# Mutational analysis of a nanobody interface on DinI

DinI, a small protein of the bacterial DNA-damage response, presented a binder with a mixed surface. Its hydrophobic features, among them Ile5, Ile7, Leu69, Trp73 and Phe80, lay among charged and polar groups. Lys11 and Lys14 brought positive charge to one part of the site, Asp48, Glu74 and Asp77 brought negative charge to others, and Gln66 and Gln70 lined a helix between them. The chemical problem was to bury the greasy surface without leaving these polar groups poorly matched.

The target was the damage-inducible protein DinI, with this sequence: MRIEICIAKEKMTKMPTGAVDALKEELTRRISKRYDDVEVIVKSASNDGLTILRAVDKESAQEFVQETLQNVWETADDWFIH

The binder was a nanobody, whose three variable loops (CDR1, CDR2 and CDR3) supplied most of the contacts. Its residues are numbered sequentially along the chain, not by an antibody scheme. The starting design was: QVQLVESGGGLVQAGGSLRLSCAASGSIDYVIFMGWYRQAPGKQRELVAAINEFVTPSYADSVKGRFTISRDNAKNTVYLQMNSLKPGDTAVYYCNLKGFGGGGFRTYWGQGTQVTVSS

Structure prediction before any mutation:
């Protein structure tokens, strides 16, 4: 399963050093509890976006990944190390 | 410094509707999360609704189908439309914003707005 997160260029320049890597690590850890061979890609783009590739059941995978990402943002105080 | 100001609370009869607003002022570099929490007397604060740019808005089970969260990015404002209100929805409602600013992660809270639902 490959998860691509696009962050708008102007927002990407505002993220502190290490924030992208921390996001990738946290998402990989949570999604790997349910799916094998998880690859999280975070990249700069024109617009914000979320894309899921190489999923056997796309509908279930998309629902789980969307819920997981929302929880990651909601709980950023707990996992993001300054 | 970012300040959050909630408005739209008040007294309403059961079955009624209210629309809460949360306006953010000040310098905000990157907002990643906006949410509404509520706290009734003697209870813990609970997340009611949350929104970000990447995923569908989420809701607590107790408010699904009745509450709708939305945002106006141009005004840095988040809204909570509350329909079919019940006495159990009585609480102080708090706006929460999480994002990046000043080289780090930041969390901001509003002062709260009272919602009272009478039977």
């Amino acid at each position: 399963m490959r998860i691509e997160i696009c962050i708008a260029k102007e927002k990407m320049t505002k993220m502190p050093t290490g924030a992208v890597d921390a996001l990738k690590e946290e998402l990989t850890r949570r999604i790997s509890k349910r799916y094998d061979d998880v690859e999280v890609i975070v990249k700069s783009a024109s617009n914000d976006g979320l894309t899921i590739l190489r999923a056997v059941d796309k509908e279930s995978a998309q629902e789980f990944v969307q819920e997981t990402l929302q929880n990651v943002w909601e709980t950023a105080d707990d996992w993001f190390i300054h | 410094q970012v300040q959050l100001v909630e408005s739209g609370g008040g007294l309403v009869q059961a079955g009624g509707s209210l629309r809460l607003s949360c306006a953010a002022s000040g310098s905000i570099d990157y907002v990643i999360f906006m949410g509404w929490y509520r706290q009734a007397p003697g209870k813990q604060r609970e997340l009611v609704a949350a929104i970000n740019e990447f995923v569908t808005p989420s809701y607590a089970d107790s408010v699904k189908g009745r509450f709708t969260i939305s945002r106006d990015n141009a005004k840095n404002t988040v809204y909570l439309q509350m329909n079919s209100l019940k006495p159990g929805d009585t609480a102080v409602y708090y706006c929460n914003l999480k994002g990046f600013g000043g080289g780090g992660f930041r969390t901001y809270w509003g002062q709260g707005t009272q919602v009272t639902v009478s039977s």

Structures and outcomes alike were computed, not measured: each effect was inferred by setting a structure prediction model's interface scores for a mutant beside those for its reference. The reference was the best design so far, beginning with the starting design, and whether any of these designs truly binds is unknown.

## 1. Phe54 to Asn

The first mutation replaced Phe54, in CDR2, with Asn, and the mutant ranked lower than the reference. In the reference, Phe54 lay against the target's Ile5, Ile7, Asp48, Leu69 and Trp73, a largely hydrophobic patch. Asn54 could not be placed with confidence, so its contacts are unknown. A plausible reason is that a small polar side chain could not replace the hydrophobic surface of Phe. Phe54 was kept.

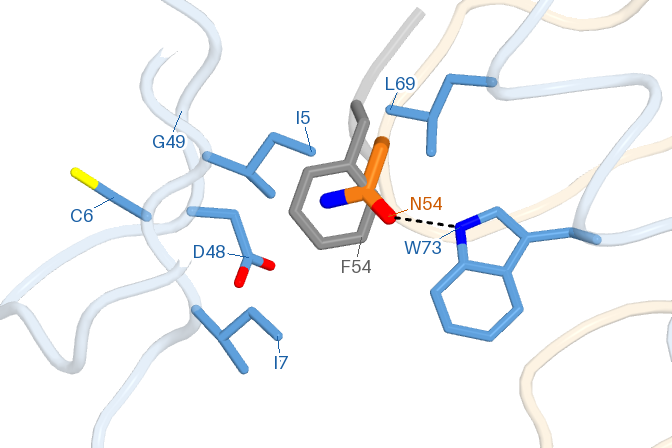
Phe54 to Asn, with the old side chain in gray, the new one in orange and target residues including Ile5, Ile7, Leu69 and Trp73 in blue. Dashes in these pictures mark polar contacts in a single prediction; the description keeps to bonds found in a majority of the models.

## 2. Tyr30 to Val

Next, Tyr30 in CDR1 was changed to Val, still against the starting design, and the mutant ranked level with the reference. Tyr30 had packed against the target's Lys11 and Met15; Val30 kept Lys11 and exchanged Met15 for Lys14. Elsewhere, binder residue Phe100 gained contact with Trp73, while Phe33 lost it, Leu47 left Glu74, and the salt bridge from Lys98 to Asp77 disappeared. The aromatic ring was apparently not essential here, perhaps because Val could still cover the aliphatic part of a lysine. The mutation was not carried forward at this stage.

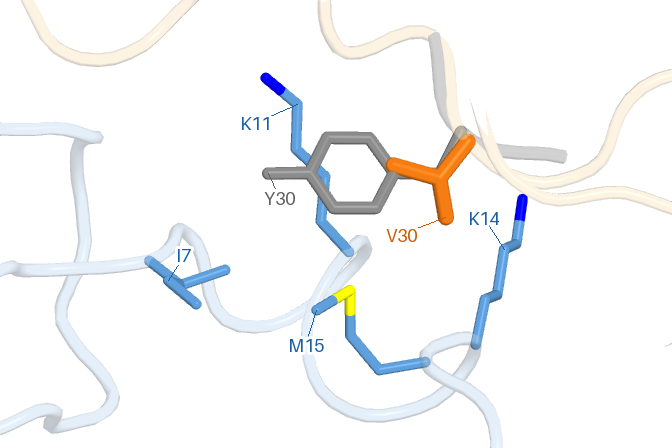
Tyr30 to Val, drawn with target residues Ile7, Lys11, Lys14 and Met15.

## 3. Gly104 to Thr

Gly104, in CDR3, was mutated to Thr, and no real change in rank followed. Gly104 made only marginal contact with the target's Pro16, and Thr104 did little more, grazing Pro16 and His82. The likely reason is that the added side chain found too little target surface to matter. The reference remained the starting design.

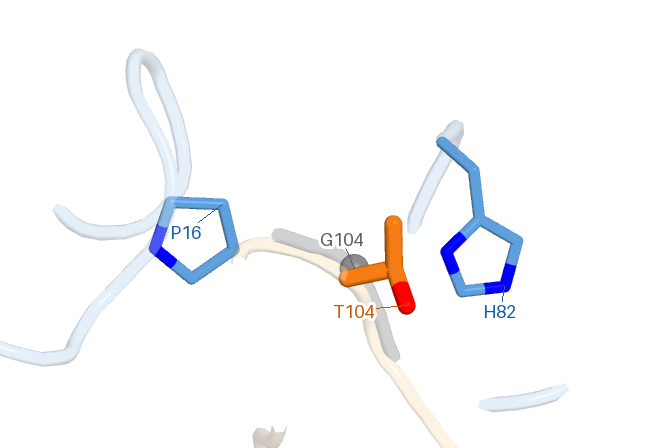
Gly104 to Thr, drawn with target residues Pro16 and His82.

## 4. Thr56 to Ser and Thr107 to His

This mutant combined Thr56 to Ser in CDR2 with Thr107 to His in CDR3, and its predicted binding was weaker than that of the reference. Thr56 had only skimmed the target's Gln66, whereas Thr107 had hydrogen-bonded to Asp77. Neither new side chain was positioned confidently. Loss of the bond to Asp77 may have contributed, but the mutations were made together and their effects cannot be separated. Both threonines stayed.

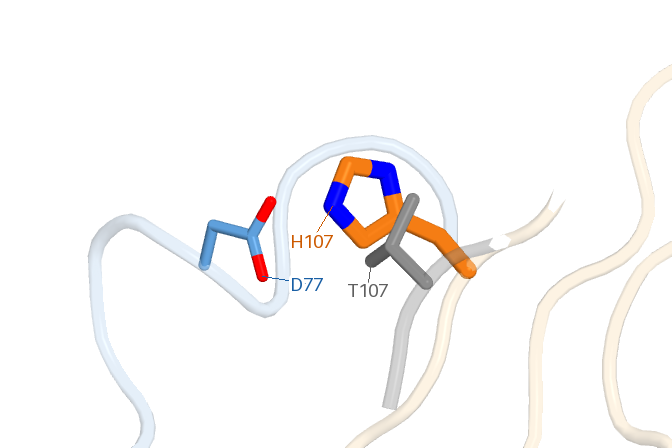
Thr107 to His, drawn with target residue Asp77.

## 5. Tyr30 to Val and Phe54 to Trp

Tyr30 to Val returned, now paired with Phe54 to Trp, and the mutant ranked higher than the reference. Val30 packed against the target's Lys11, Lys14 and Met15. Trp54 remained against Asp48, Leu69 and Trp73, reached Gly49, and hydrogen-bonded to the backbone of Cys6; the contacts of Phe54 with Ile5 and Ile7 were lost, as was the hydrogen bond from Ser58 to Gln70. Since Val30 alone had left the rank level, Trp54 probably brought most of the gain, perhaps because it joined a large aromatic surface to a polar group. Both mutations entered the new reference.

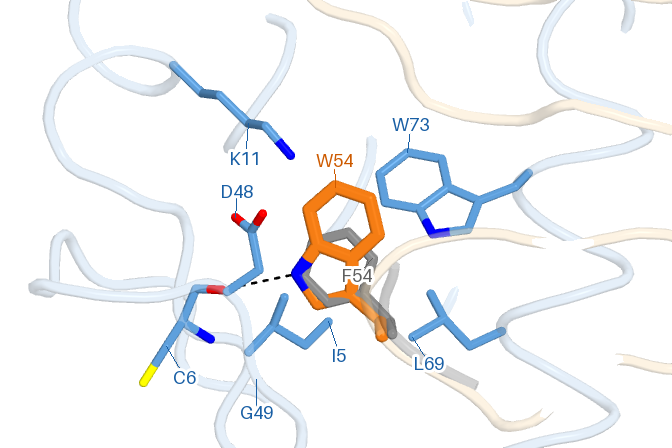
Phe54 to Trp, drawn with target residues including Cys6, Asp48, Gly49, Leu69 and Trp73.

## 6. Asn52 to Phe and Phe100 to Tyr

With Asn52 in CDR2 changed to Phe and Phe100 in CDR3 changed to Tyr, the mutant ranked lower. Asn52 had hydrogen-bonded to the target's Gln70; Phe52 instead packed against Leu69, Gln70 and Trp73. Phe100 had rested on Met15, Pro16, Ala19 and Phe80, but Tyr100 turned towards Lys11, Lys14 and Trp73, kept Met15 and Pro16, and hydrogen-bonded to the backbone of Lys11. Around them, Asp29 lost Lys14, Val30 lost Met15 and Val55 lost Leu69, although Ser58 regained its bond to Gln70. The contacts do not plainly account for the weaker prediction, and neither mutation can be blamed alone. Asn52 and Phe100 were retained.

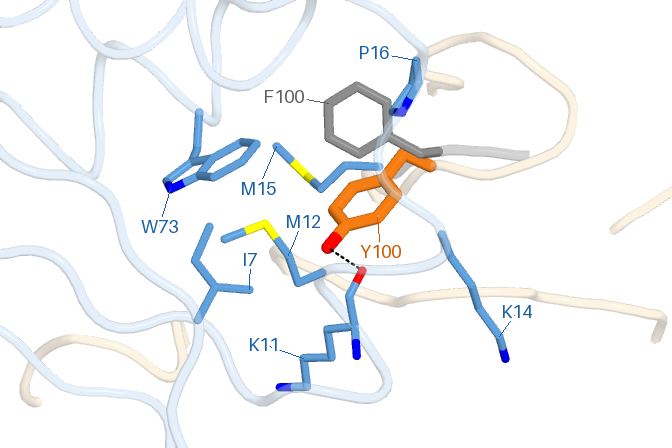
Phe100 to Tyr, drawn with target residues including Lys11, Lys14, Met15, Pro16 and Trp73.

## 7. Thr56 to Pro

Thr56 came up again, this time as a single mutation to Pro, and the mutant ranked higher than the reference. In this reference Thr56 hydrogen-bonded to the target's Gln66, whereas Pro56 packed against the same residue. Ser58, nearby in CDR2, also regained its hydrogen bond to Gln70. One possible reason is that proline's rigidity helped to hold the loop in a suitable shape. Pro56 was carried forward.

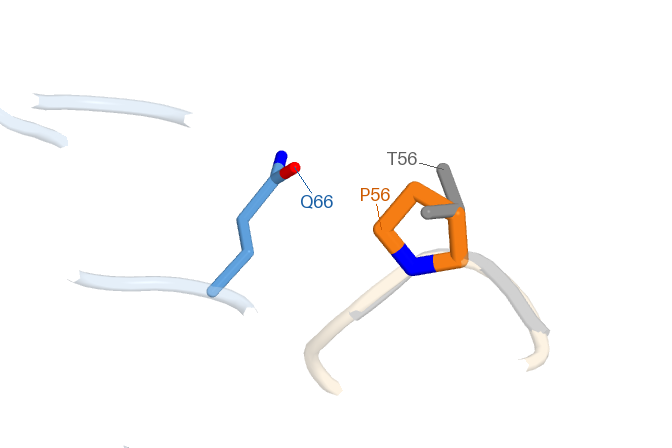
Thr56 to Pro, drawn with target residue Gln66.

## 8. Phe105 to Tyr and Arg106 to Tyr

Two neighbouring CDR3 residues, Phe105 and Arg106, were both changed to Tyr, and predicted binding was stronger. Tyr105 kept the contacts of Phe105 with the target's Ala76, Asp77 and Phe80. Position 106 had no steady target contact before or after, and the hydrogen bond from Thr107 to Asp77 was lost. These contacts do not explain the gain, nor do they show which tyrosine mattered, though the result does suggest that the Thr107 bond was dispensable in this setting. Both tyrosines joined the reference.

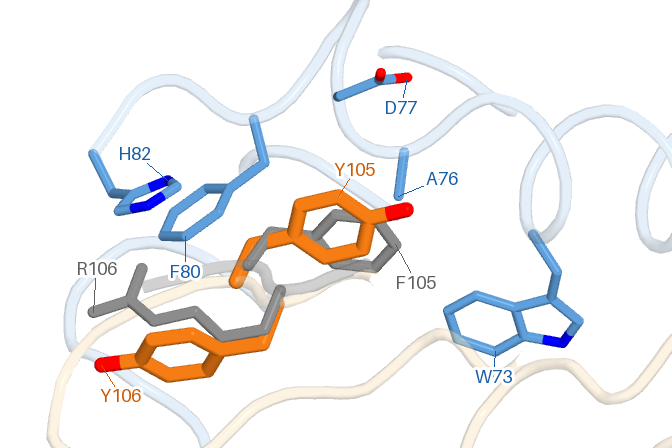
Phe105 to Tyr and Arg106 to Tyr, drawn with target residues including Trp73, Ala76, Asp77 and Phe80.

## 9. Ile32 to Pro and Phe33 to Arg

In CDR1, Ile32 became Pro and Phe33 became Arg, a pair that ranked lower than the reference. Pro32 still touched the target's Trp73, as Ile32 had. Phe33 had packed against Trp73 and Glu74, while Arg33 formed a salt bridge with Glu74. Tyr105 and Phe100 gained contacts with Trp73, but Asn52 lost its hydrogen bond to Gln70. The new salt bridge may not have repaid the loss of aromatic packing, although the proline could equally have been at fault. Neither mutation was kept.

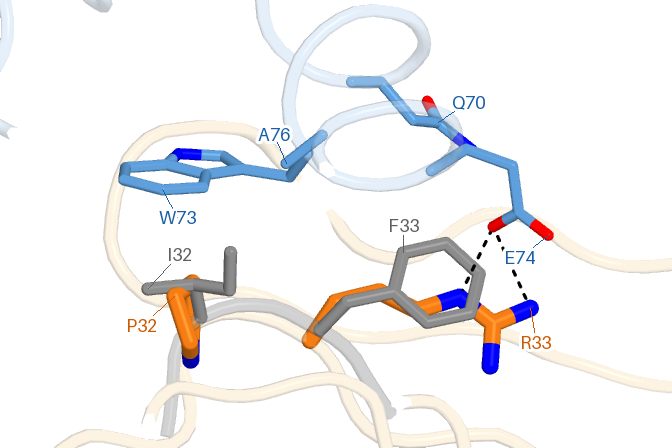
Ile32 to Pro and Phe33 to Arg, drawn with target residues Gln70, Trp73, Glu74 and Ala76.

## 10. Phe100 to Gln

Phe100 was next mutated to Gln on its own, and the mutant ranked far lower. Phe100 had packed against the target's Met15, Pro16, Ala19 and Phe80. Gln100 kept only Pro16 from that group and hydrogen-bonded to the backbone of Thr17. The whole pose shifted: Val30 and Ile32 moved onto Pro16, and the contacts of Asp29 and Val30 with the lysines were lost. The likeliest reason is that a polar side chain could not fill the hydrophobic role of Phe. The reference kept Phe100.

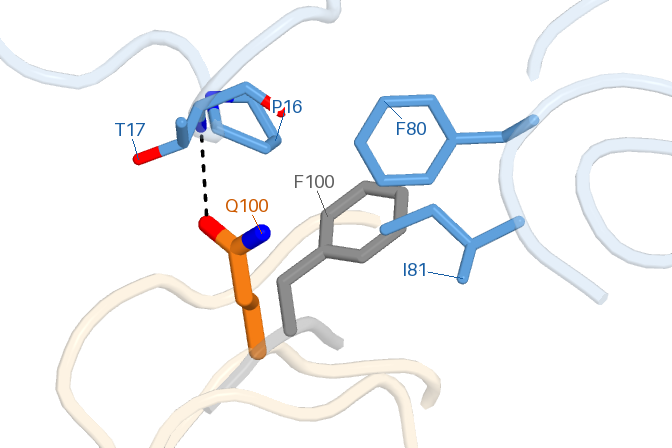
Phe100 to Gln, with the old binder laid onto the new pose and target residues Pro16, Thr17, Phe80 and Ile81 drawn.

## 11. Val55 to Thr

Val55, in CDR2, was mutated to Thr, and the mutant ranked higher. Val55 had packed against the target's Gln66, Leu69 and Gln70; Thr55 kept Gln66 and Leu69 but lost Gln70. The contacts alone would not have predicted a gain. Perhaps Thr, similar in size to Val but more polar, was better suited to surroundings rich in glutamine. Thr55 was carried forward.

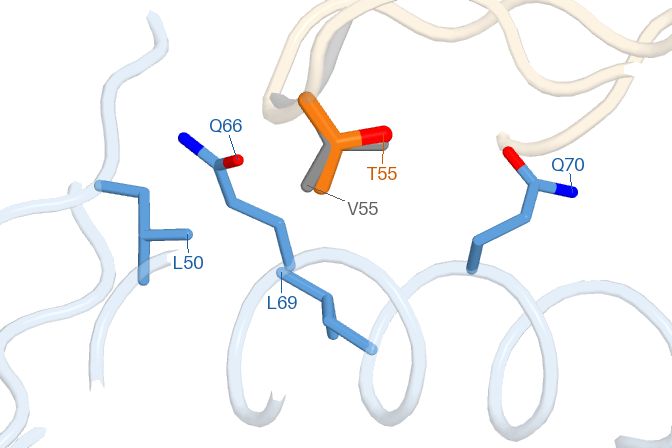
Val55 to Thr, drawn with target residues Leu50, Gln66, Leu69 and Gln70.

## 12. Asn52 to Gln

Asn52 was then changed to Gln, and predicted binding became far weaker. Asn52 had packed against the target's Trp73, and Gln52 did so too while also reaching Gln70. The neighbourhood rearranged: Glu53 formed a salt bridge with Lys11 but left Asp48, Trp54 exchanged Leu69 for Ile5 and Ile7, and Tyr37 lost its hydrogen bond to Glu74. As the two side chains have the same polar group, the extra length of Gln is the likely cause. Asn52 remained.

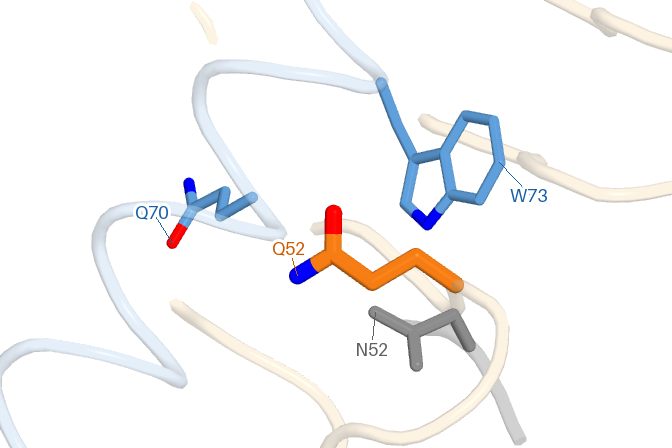
Asn52 to Gln, drawn with target residues Gln70 and Trp73.

## 13. Ile32 to Asn and Tyr105 to Leu

Ile32 to Asn in CDR1 was combined with Tyr105 to Leu in CDR3, and the mutant ranked lower than the reference. Asn32 kept the contact with the target's Trp73 and added a hydrogen bond to its backbone; Leu105 stayed against Ala76 and Asp77 and gained Phe80. Thr55 also bonded to Gln70, and Lys98 formed a salt bridge with Asp77. With so much gained on paper, the contacts do not explain the loss, and the two mutations cannot be told apart. Ile32 and Tyr105 were retained.

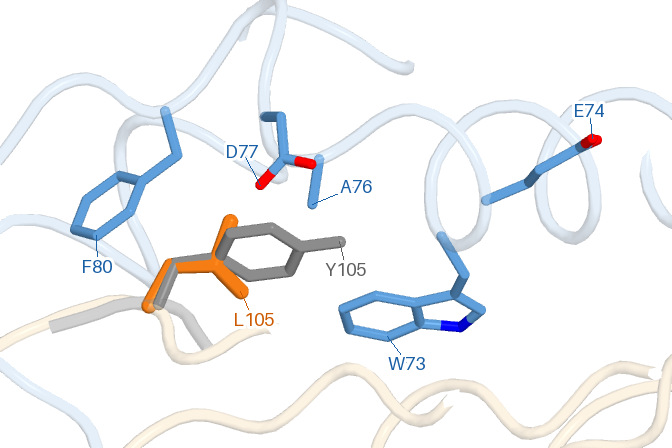
Tyr105 to Leu, drawn with target residues Trp73, Glu74, Ala76, Asp77 and Phe80.

## 14. Pro56 to Leu

Pro56 was replaced by Leu, and the mutant ranked on a par with the reference. Both side chains packed against the target's Gln66, and the backbone of Leu56 also hydrogen-bonded to it. Their similar hydrophobic character may be why neither was preferred. Pro56 stayed in the reference.

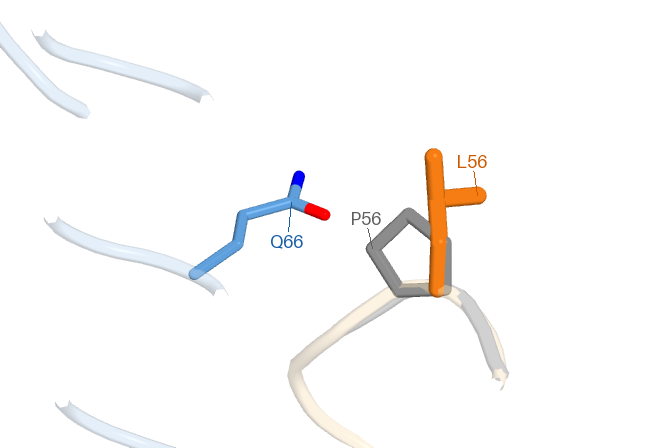
Pro56 to Leu, drawn with target residue Gln66.

## 15. Lys98 to Tyr

Lys98, at the start of CDR3, was mutated to Tyr, and the mutant ranked far lower. Lys98 had packed against the target's Glu74, with Asp77 close by on the same helix. Tyr98 made only fleeting contact with Trp73 and Glu74, and Asn52 lost its packing on Trp73. The loss of a positive charge beside acidic residues is the probable reason. Lys98 was kept.

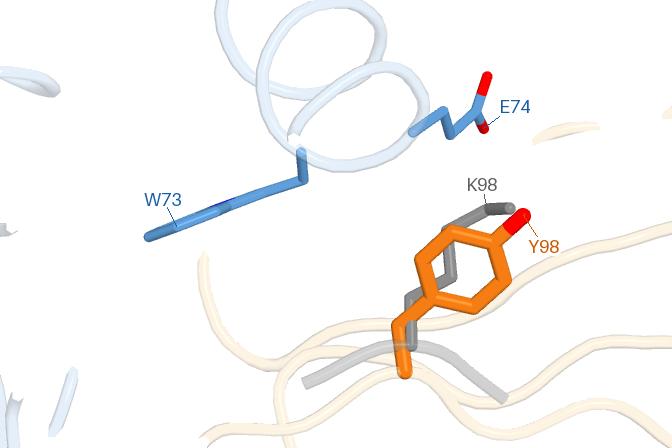
Lys98 to Tyr, drawn with target residues Trp73 and Glu74.

## 16. Gly104 to Arg

At Gly104, this time mutated to Arg, the rank again stayed essentially where it was. Gly104 had only brushed the target's Pro16, Phe80 and His82, whereas Arg104 packed against His82 and hydrogen-bonded to it. The new contact brought no predicted benefit, possibly because holding a long, flexible side chain in place offset it. Gly104 remained.

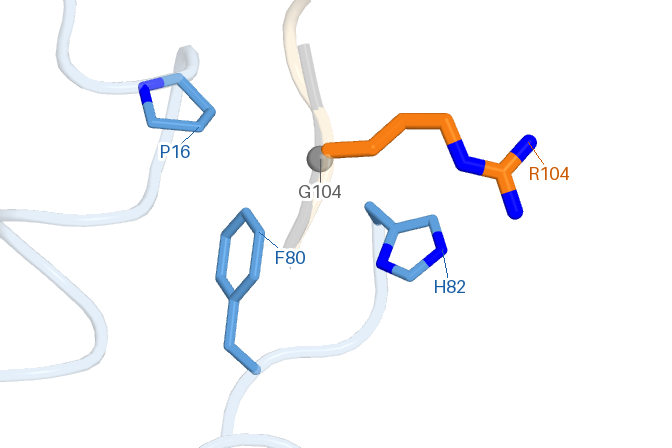
Gly104 to Arg, drawn with target residues Pro16, Phe80 and His82.

## 17. Phe33 to Tyr and Glu53 to Leu

Phe33 to Tyr in CDR1 and Glu53 to Leu in CDR2 were made together, and the mutant's predicted binding was far weaker. Tyr33 preserved the packing on the target's Trp73 and Glu74. Glu53 had packed against Asp48 despite their like charges, but Leu53 scarcely met Asp48 or Lys11. Trp54 gained Ile5 and Ile7, while Tyr37 lost its hydrogen bond to Glu74 and Asn52 its contact with Trp73. Removing an acidic group near Lys11 may have been costly, though the pairing leaves this unproven. Phe33 and Glu53 were retained.

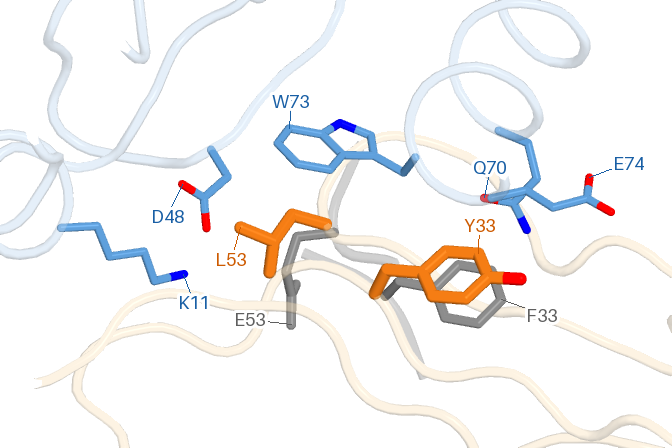
Phe33 to Tyr and Glu53 to Leu, drawn with target residues Lys11, Asp48, Gln70, Trp73 and Glu74.

## 18. Ile32 to Leu and Glu53 to Asp

The same two loops were changed again, with Ile32 to Leu and Glu53 to Asp, and the mutant ranked higher than the reference. Leu32 packed against the target's Trp73 just as Ile32 had. Asp53 stayed beside Asp48 but also formed a salt bridge with Lys11, and Tyr105 gained hydrogen bonds to the backbone of Trp73 and Glu74. The new charge pairing offers a reasonable explanation, but the share of each mutation is unknown. Both were carried forward.

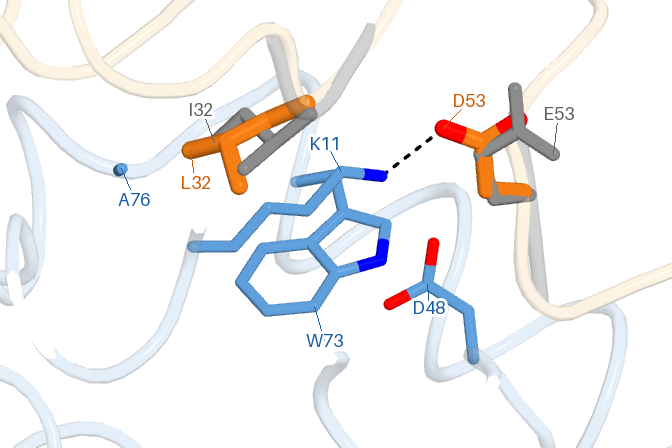
Ile32 to Leu and Glu53 to Asp, drawn with target residues Lys11, Asp48, Trp73 and Ala76.

## 19. Leu32 to Gly and Ser58 to Leu

Leu32 in CDR1 became Gly and Ser58 in CDR2 became Leu, and the mutant ranked far lower. Gly32 hardly met the target's Trp73, on which Leu32 had packed. Ser58 had hydrogen-bonded to Gln70; Leu58 packed instead against Gln66, Glu67 and Gln70. Val30 lost Lys11, Lys14 and Met15, only partly replaced by contacts from Val31, while Asp29 formed a salt bridge with Lys14. Loss of hydrophobic surface at position 32 may have mattered, but the effects cannot be divided. Neither mutation was kept.

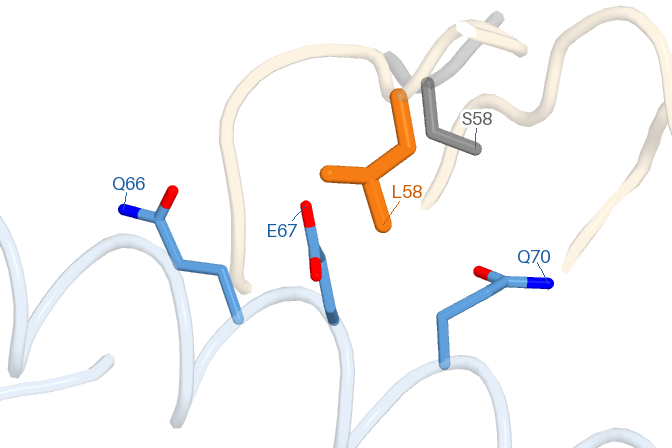
Ser58 to Leu, drawn with target residues Gln66, Glu67 and Gln70.

## The final design

The best design overall was therefore the reference established by Ile32 to Leu and Glu53 to Asp. It also carried Tyr30 to Val, Phe54 to Trp, Val55 to Thr, Thr56 to Pro, Phe105 to Tyr and Arg106 to Tyr, and it ranked far higher than the starting design. Its sequence was: QVQLVESGGGLVQAGGSLRLSCAASGSIDVVLFMGWYRQAPGKQRELVAAINDWTPPSYADSVKGRFTISRDNAKNTVYLQMNSLKPGDTAVYYCNLKGFGGGGYYTYWGQGTQVTVSS

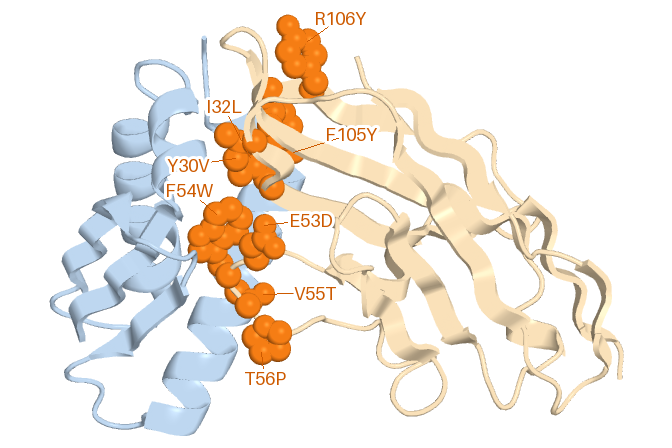
The whole final complex, with the target in pale blue, the binder in pale orange and the side chains that differ from the start as orange spheres.

## What this target favoured in a binder

The predictions favoured a binder that covered the hydrophobic surface of DinI with well-fitted, mostly aromatic side chains and met its charged residues with opposite charge. Position 54 called for a large aromatic: Asn ranked lower than Phe, and Trp, tested alongside Val30, appeared better still. Position 100 needed Phe against Met15, Pro16, Ala19 and Phe80; Gln was strongly disfavoured, and Tyr did poorly in a pair. At position 32, Leu or Ile against Trp73 was the safer choice, since Pro, Asn and Gly all appeared in lower-ranked pairs. Phe33 was likewise best left alone, although Arg and Tyr were never tested there singly.

Among the polar positions, Lys98 was strongly preferred over Tyr beside Glu74 and Asp77. An acidic residue suited position 53, near Lys11, with Asp the likely favourite. Asn52 appeared to be limited by size, as the slightly longer Gln was heavily penalised. Along the glutamine-lined helix, Thr55 was preferred to Val, Pro56 to Thr, and Leu56 matched Pro. Ser58 was worth keeping for its bond to Gln70, though the evidence against Leu came from a pair. Tyr at 105 and 106 was favoured jointly, for reasons the contacts did not show.

Positions 30 and 104 were tolerant, and offered little to gain from the single mutations tried. What the predictions advised against was polar replacement of the buried aromatics, loss of the charges facing Lys11 and Glu74, and reliance on added contacts alone, since several mutants gained contacts and still ranked lower.